User: The target is a GIY-YIG nuclease family protein from Spongiibacteraceae.

Target sequence: MTTDTRPWWVYVLLCRDGRTYTGMALNVEARYEAHLSGRGSLFTRINKPVCIVGARQFNTRTEAHREELALKKAGRYWVRRWCRTNPYTQLSSS

Starting minibinder: GLPIVKFYDKNGNLTAEVTPREVIDLLLEDPPSAQQFYKAKEFKRQRDHIWENIKDYLSKKEAKRIKKKFDEVEKILEKMEQ

A model of the two together, with the target as the first chain:
Amino acid sequence: MTTDTRPWWVYVLLCRDGRTYTGMALNVEARYEAHLSGRGSLFTRINKPVCIVGARQFNTRTEAHREELALKKAGRYWVRRWCRTNPYTQLSSS
Amino acid sequence: GLPIVKFYDKNGNLTAEVTPREVIDLLLEDPPSAQQFYKAKEFKRQRDHIWENIKDYLSKKEAKRIKKKFDEVEKILEKMEQ
Repeated sequence: MTTDTRPWWVYVLLCRDGRTYTGMALNVEARYEAHLSGRGSLFTRINKPVCIVGARQFNTRTEAHREELALKKAGRYWVRRWCRTNPYTQLSSS
Repeated sequence: GLPIVKFYDKNGNLTAEVTPREVIDLLLEDPPSAQQFYKAKEFKRQRDHIWENIKDYLSKKEAKRIKKKFDEVEKILEKMEQ
């Protein structure tokens, strides 16, 4: 069994109406641009994103997917807390 | 021209115009999730609007997949409100 070990990210967007959107991607910034152009999801097409508010990298795709599913089932309070502990910064250089 | 599904914000402003085929494709790739809605009633209203505008363009397989995802979101939202 081959495990996908590429650096998958789980990310959270803030949209214009104050709602959040959770997704996963190998390149968060590229995926965010897809959302801005209306190619990302129906939800972000209807409710344009304002910014990326949270992001966390995972060691495997399976781990990222599990976290993404958990966030998608969570209420807004848990998602907001997750973003406070996993804030997005555009400082991608380390 | 092609039919268009229109979406509005809570103030009545048009926020998106999407063809039924594009709506279906977007839903299949990235279905809605509970975090995207404040209330189950809000989700149900959007679900019904979407469904009414795409139902005649769906294959049986597509309809089954989309309904399954909609039902999952509804269950989660209703549970959150109890």

Model: Every structure and binding effect described here is computed, not measured.

User: The first round is E42G. The binder's Glu42, in helix 2, forms a salt bridge with the target's Arg19. What happens?

Model: The mutation is predicted to diminish binding sharply, so the starting design remains the current lead. Gly42 makes no lasting contact, and the binder settles differently on the target. Glycine has no side chain and tends to destabilize helices, and either could matter.

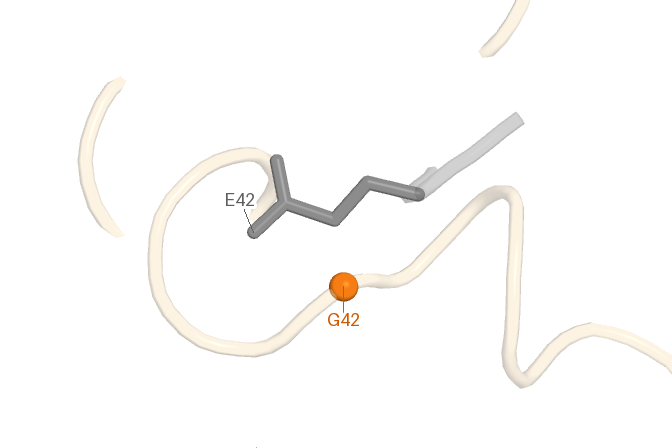
E42G with the old binder laid onto the new pose, old side chain in gray and new residue in orange; target residues, blue in close-ups, are too distant to appear. Dashes in these pictures mark polar contacts in a single prediction; the text counts only contacts that most of the models share.

User: What about Q35N with I76V? The binder's loop residue Gln35 lies against the target's Thr20, Tyr21 and Thr22, and hydrogen-bonds to Thr20, Thr22 and the backbones of Leu71 and Lys72. Ile76, in binder helix 3, touches the target's Lys73.

Model: The pair is predicted to boost binding, and both mutations enter the current lead. Asn35 keeps hydrogen bonds to Thr22, Leu71 and Lys72 and now nestles against the latter two, while Val76 still touches Lys73. The shorter amide may fit better, but this round cannot separate the two mutations.

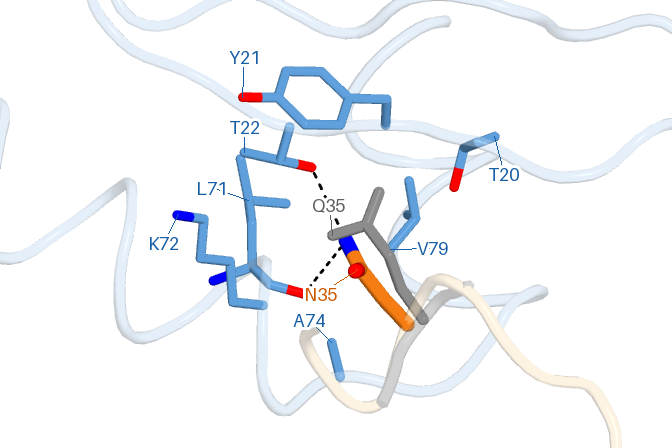
Q35N with the target's Thr20, Tyr21, Thr22, Leu71 and Lys72.

User: And L27F? Leu27, in binder helix 1, rests on the target's Leu42.

Model: It is expected to hurt, so Leu27 stays. Phe27 has no consistent contact with the target, which suggests that a rigid ring cannot take leucine's place beside Leu42.

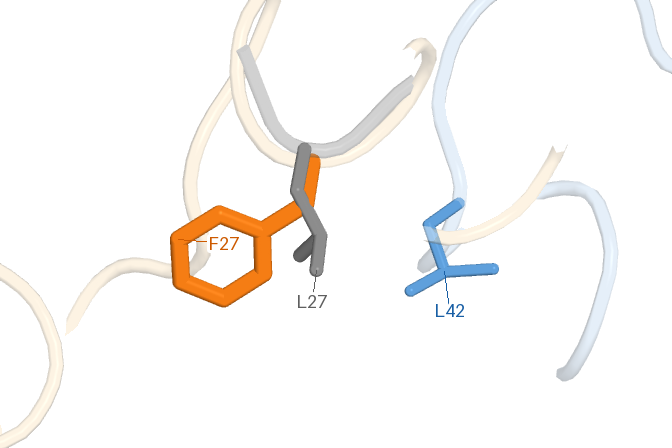
L27F with the target's Leu42.

User: What does N35Q do? The binder's Asn35 hydrogen-bonds to the target's Thr22 and the backbones of Leu71 and Lys72.

Model: Restoring glutamine is predicted to impair binding. Gln35 bonds to Thr20, Tyr21, Thr22 and Leu71 and reaches Val79, but the binder's Ala34 loses its backbone bond to Lys72, Val76 leaves Lys73, and Met80 leaves Ala74. Because only position 35 changes, this supports keeping asparagine, whose shorter reach probably lets its neighbors sit closer.

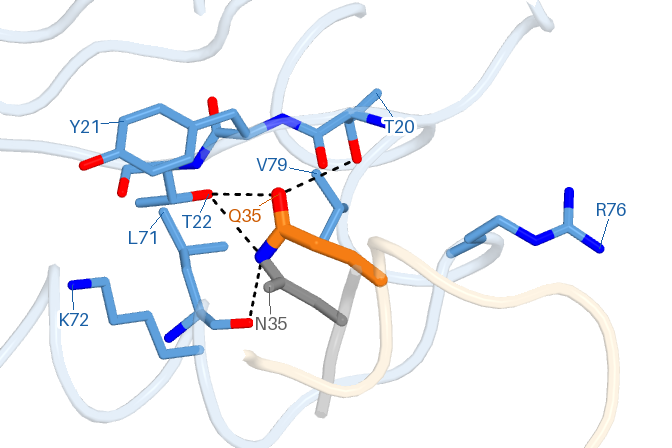
N35Q with the target's Thr20, Tyr21, Thr22, Leu71, Lys72 and Val79.

User: Next is D30E. The binder's loop residue Asp30 hydrogen-bonds to the target's Tyr21, touches Ser41 and forms a salt bridge with Lys72.

Model: The predicted effect is harmful, and Asp30 is kept. Glu30 holds on to Tyr21 and Lys72 and adds a salt bridge with the target's Arg31, but loses Ser41. The compact fit of aspartate may be worth more than another charge pair.

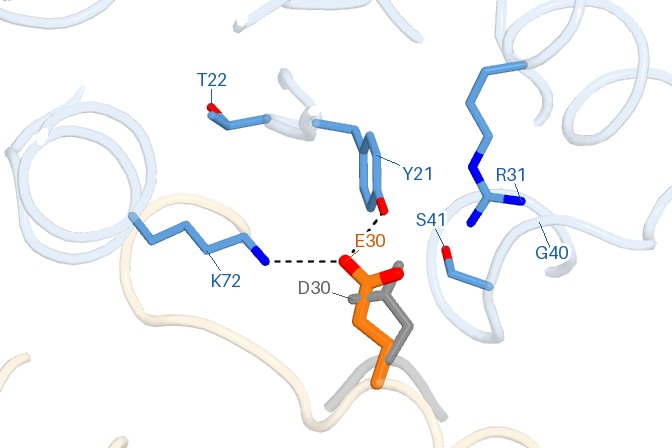
D30E with the target's Tyr21, Arg31, Ser41 and Lys72.

User: How about A16R with M80S? Ala16, in binder strand 2, sits against the target's Arg45. Met80, in helix 3, covers the target's Lys73, Ala74 and Gly75.

Model: Together they are predicted to be very harmful, and neither is kept. The complex cannot be modelled reliably, so the new contacts are unknown. Arginine might crowd and repel Arg45, while serine offers much less surface than methionine.

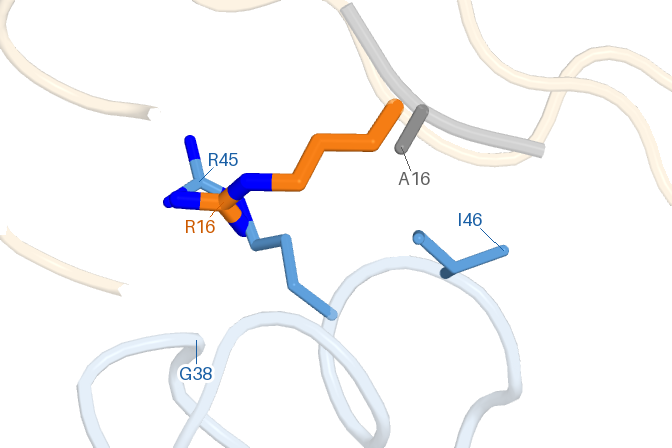
A16R, laid onto the earlier design's pose, with the target's Arg45 and Ile46.

User: What about Q36M? The binder's loop residue Gln36 touches the target's Phe43, and its backbone hydrogen-bonds to Arg19.

Model: This is predicted to diminish binding, so Gln36 stays. Met36 keeps both interactions and adds the target's Tyr21, while the binder's Leu27, Pro32 and Phe37 also meet Phe43. These added contacts do not explain the result.

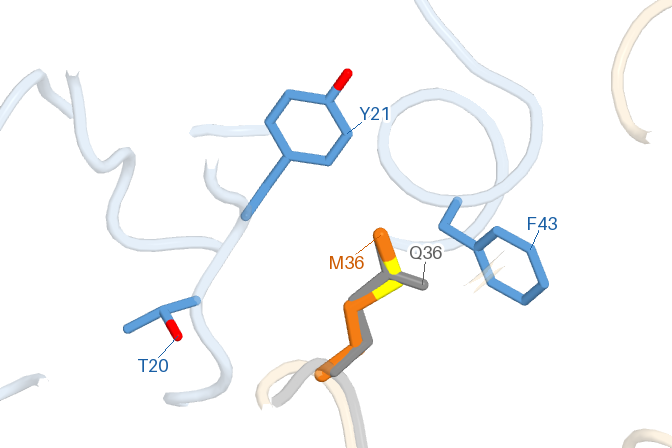
Q36M with the target's Thr20, Tyr21 and Phe43.

User: And A16F, replacing the binder alanine that lies against the target's Arg45?

Model: It is expected to hurt badly and is dropped. Phe16 touches the target's Leu42, Arg45 and Ile46, but the binder's Thr15 loses its hydrogen bond to the Ile46 backbone, and Val23 loses Leu42. The ring probably wedges apart surfaces that alanine allows to meet.

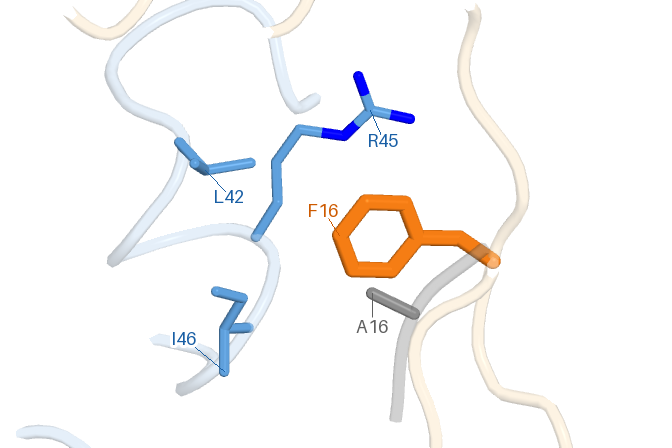
A16F with the target's Leu42, Arg45 and Ile46.

User: What happens with Q36F? Again, the binder's Gln36 contacts the target's Phe43 and Arg19.

Model: Phenylalanine is predicted to impair binding severely, leaving the current lead unchanged. Phe36 keeps the backbone bond and lies against Arg19, Tyr21 and Phe43. The binder's Leu27 and Pro32 gain Phe43 and Asp30 bonds to Ser41, while Met80 loses Gly75. The contacts give no clear cause, though with methionine's result they suggest that this position prefers a polar side chain.

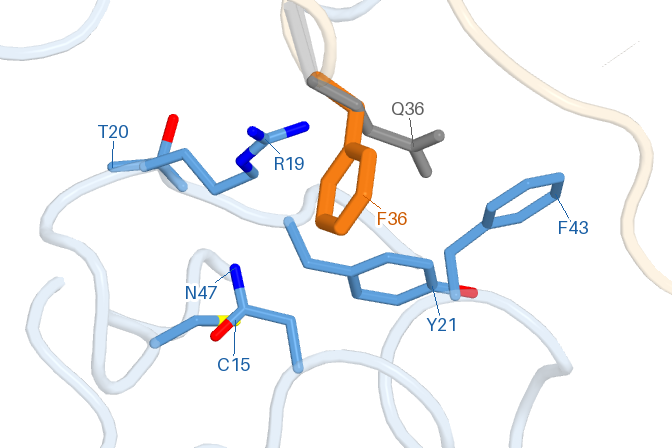
Q36F with the target's Arg19, Tyr21 and Phe43.

User: Now take A16K with V18T. In binder strand 2, Ala16 rests against the target's Arg45, and Val18 only grazes it.

Model: The pair is predicted to diminish binding greatly and is discarded. No dependable binding arrangement emerges. Lysine would bring bulk and positive charge next to Arg45, which fits the other results at position 16, but Thr18 may contribute too.

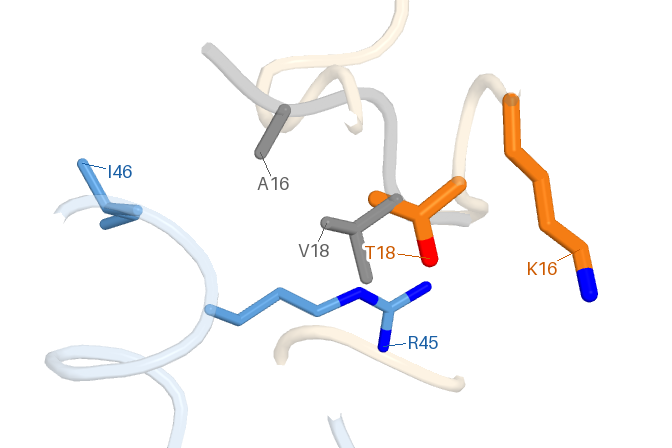
A16K and V18T, laid onto the earlier design's pose, with the target's Arg45 and Ile46.

User: What about Q36I with V76W? The binder's Gln36 contacts the target's Arg19 and Phe43, and its Val76 touches Lys73.

Model: These are expected to hurt a great deal, so neither carries forward. The binder's placement is too uncertain to read contacts from. Branched isoleucine might strain the loop, or tryptophan might be too large beside Lys73.

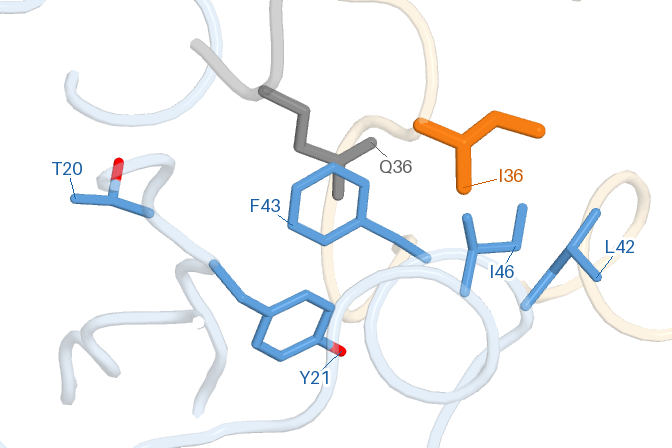
Q36I, laid onto the earlier design's pose, with the target's Tyr21, Leu42, Phe43 and Ile46.

User: And A34L? The binder's loop residue Ala34 makes a backbone-to-backbone hydrogen bond with the target's Lys72.

Model: Leucine is predicted to be very harmful, and Ala34 stays. Leu34 merely brushes Lys72. The binder's Asn35 loses its bond to Leu71 and its snug fit against Lys72, and Ala16 leaves Arg45. The larger side chain probably keeps the loop too far away for backbone pairing.

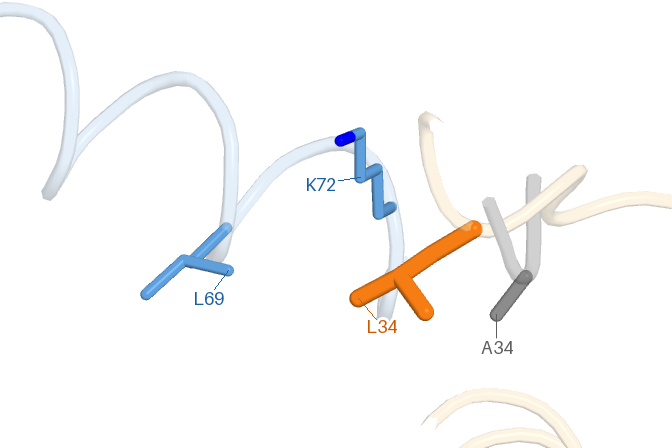
A34L, with the old binder laid onto the new pose, beside the target's Leu69 and Lys72.

User: How do E22Q and L26V fare together? In binder helix 1, Glu22 forms a salt bridge with the target's Arg45, and Leu26 lies against Ser41 and Leu42.

Model: They are predicted to impair binding heavily, and both are dropped. The modelled complex is too uncertain to interpret. Glutamine removes the charge that pairs with Arg45, and valine has less reach than leucine, so either or both could be responsible.

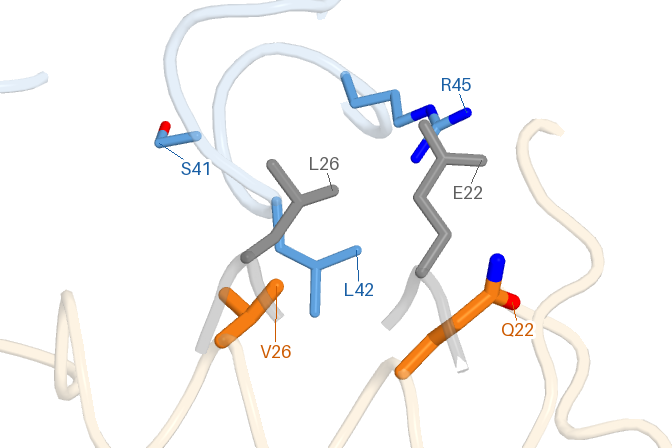
E22Q and L26V with the target's Ser41, Leu42 and Arg45.

User: What about E17Y? Glu17, in binder strand 2, has only glancing contact with the target's Arg45.

Model: It is expected to hurt, so Glu17 remains. Tyr17 is just as marginal a partner for Arg45, and the contacts leave the result unexplained. Losing a negative charge near that arginine is one possibility.

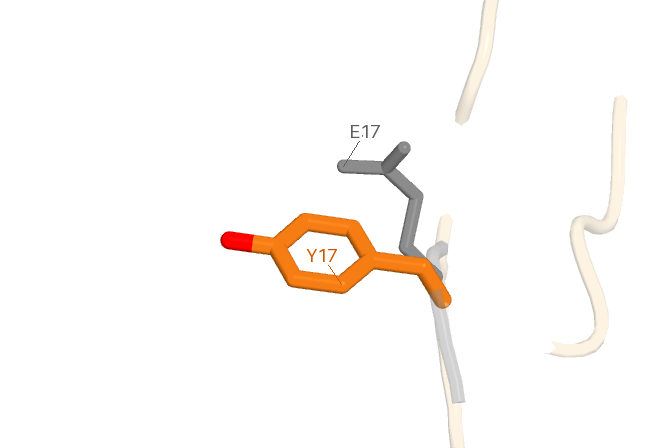
E17Y, with no target residue near enough to be drawn.

User: And E42R? The binder's Glu42 has that salt bridge with the target's Arg19.

Model: This is predicted to improve binding, and Arg42 joins the current lead. It lies against Arg19 despite their like charges, while the binder's Tyr38 leaves Arg19 and gains Gly75. Arginines can stack their flat ends, which may offset the repulsion. The salt bridge appears dispensable, so glycine's trouble more likely came from the missing side chain or a weakened helix.

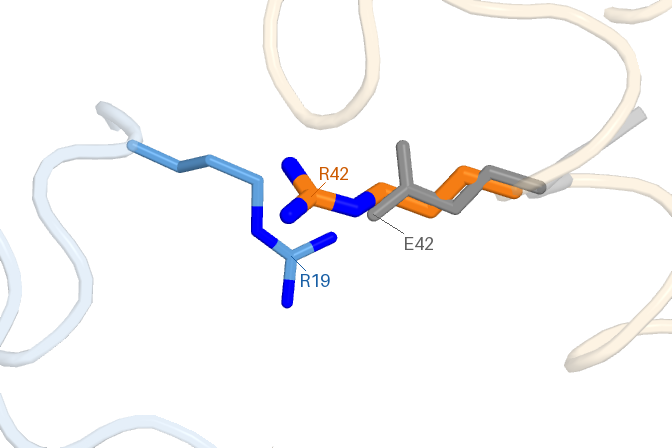
E42R with the target's Arg19.

User: What does F7L do? Phe7, in binder strand 1, sits against the target's Leu42 and Ile46.

Model: It is predicted to diminish binding substantially, so Phe7 stays. Leu7 touches the same residues, and the binder's Lys10 and Thr15 gain contact with the target's Asp17 and Ile46, respectively. However, Ala16 loses Arg45, Tyr38 loses Gly75, and Arg42 loses Arg19. The ring may fill space in a way that positions the rest of the binder.

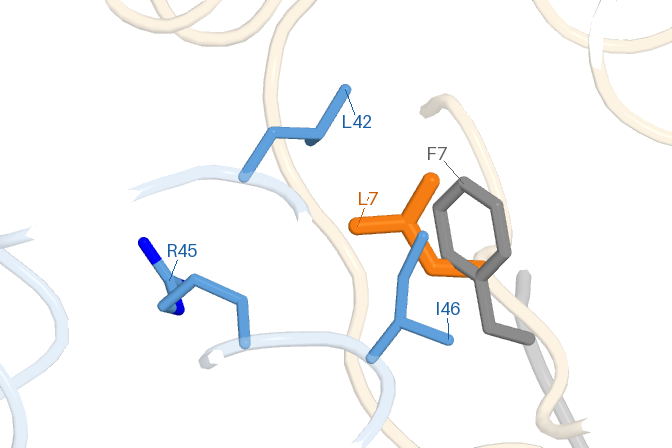
F7L with the target's Leu42, Arg45 and Ile46.

User: And Y38E? The binder's loop residue Tyr38 rests on the target's Gly75 and Arg76.

Model: The mutation is expected to hurt considerably and is not kept. Glu38 finds no stable partner, the binder shifts position, and its Asn35 loses the bond to Leu71. Tyrosine's broad ring apparently provides support that a negative charge cannot replace, even near an arginine.

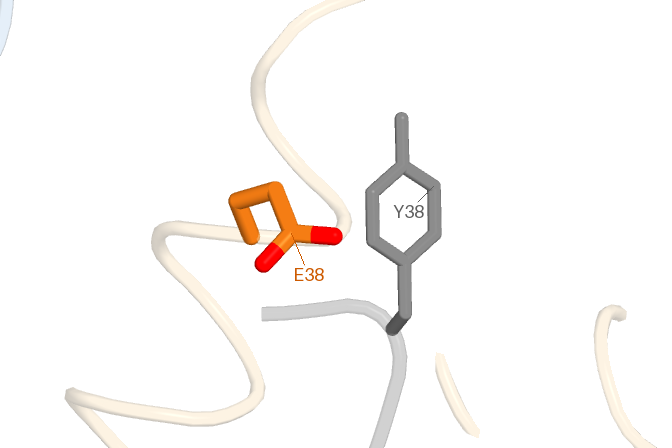
Y38E, with the old binder laid onto the new pose and no target residue near enough to be drawn.

User: Which design comes out best overall?

Model: The one carrying Q35N, I76V and E42R. It is predicted to improve binding over the start, and its interface is modelled with confidence.

Final sequence: GLPIVKFYDKNGNLTAEVTPREVIDLLLEDPPSANQFYKAKRFKRQRDHIWENIKDYLSKKEAKRIKKKFDEVEKVLEKMEQ

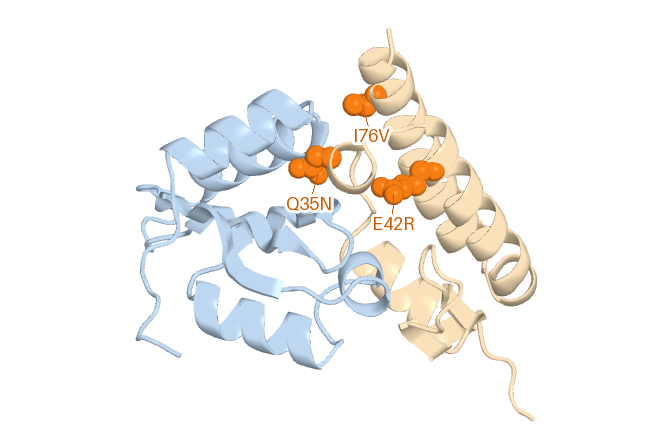
The whole final complex, with the target in pale blue, the binder in pale orange and the side chains that differ from the start as orange spheres.

User: So what does this target want from a binder?

Model: The predictions favor hydrophobic cover for the target's Leu42 and Ile46, supplied by the binder's aromatic Phe7 and aliphatic Val23, Leu26 and Leu27. Beside these, a small Ala16 seems to leave room for Thr15 to bond to the Ile46 backbone, and acidic Glu22 pairs with the target's Arg45.

In the binder's loop, they favor short side chains: Asp30 for the target's Tyr21 and Lys72, Ala34 for backbone pairing with Lys72, and Asn35 for hydrogen bonds to Thr22 and Leu71. Polar Gln36 suits the spot by the target's Phe43, and Tyr38's ring covers Gly75 and Arg76. Further along the binder, arginine at 42 is preferred beside the target's Arg19, while Val76 and Met80 give nonpolar contact around Lys73, though neither is tested alone.

At the binder's positions, the predictions argue against bulk at 16 or 34, a ring at 17 or 27, longer side chains at 30 or 35, hydrophobic replacements at 36, glycine at 42, and removing the ring at 7 or 38. Extra contacts often accompany weaker predicted binding here, so a mutation should also be judged by what its neighbors lose.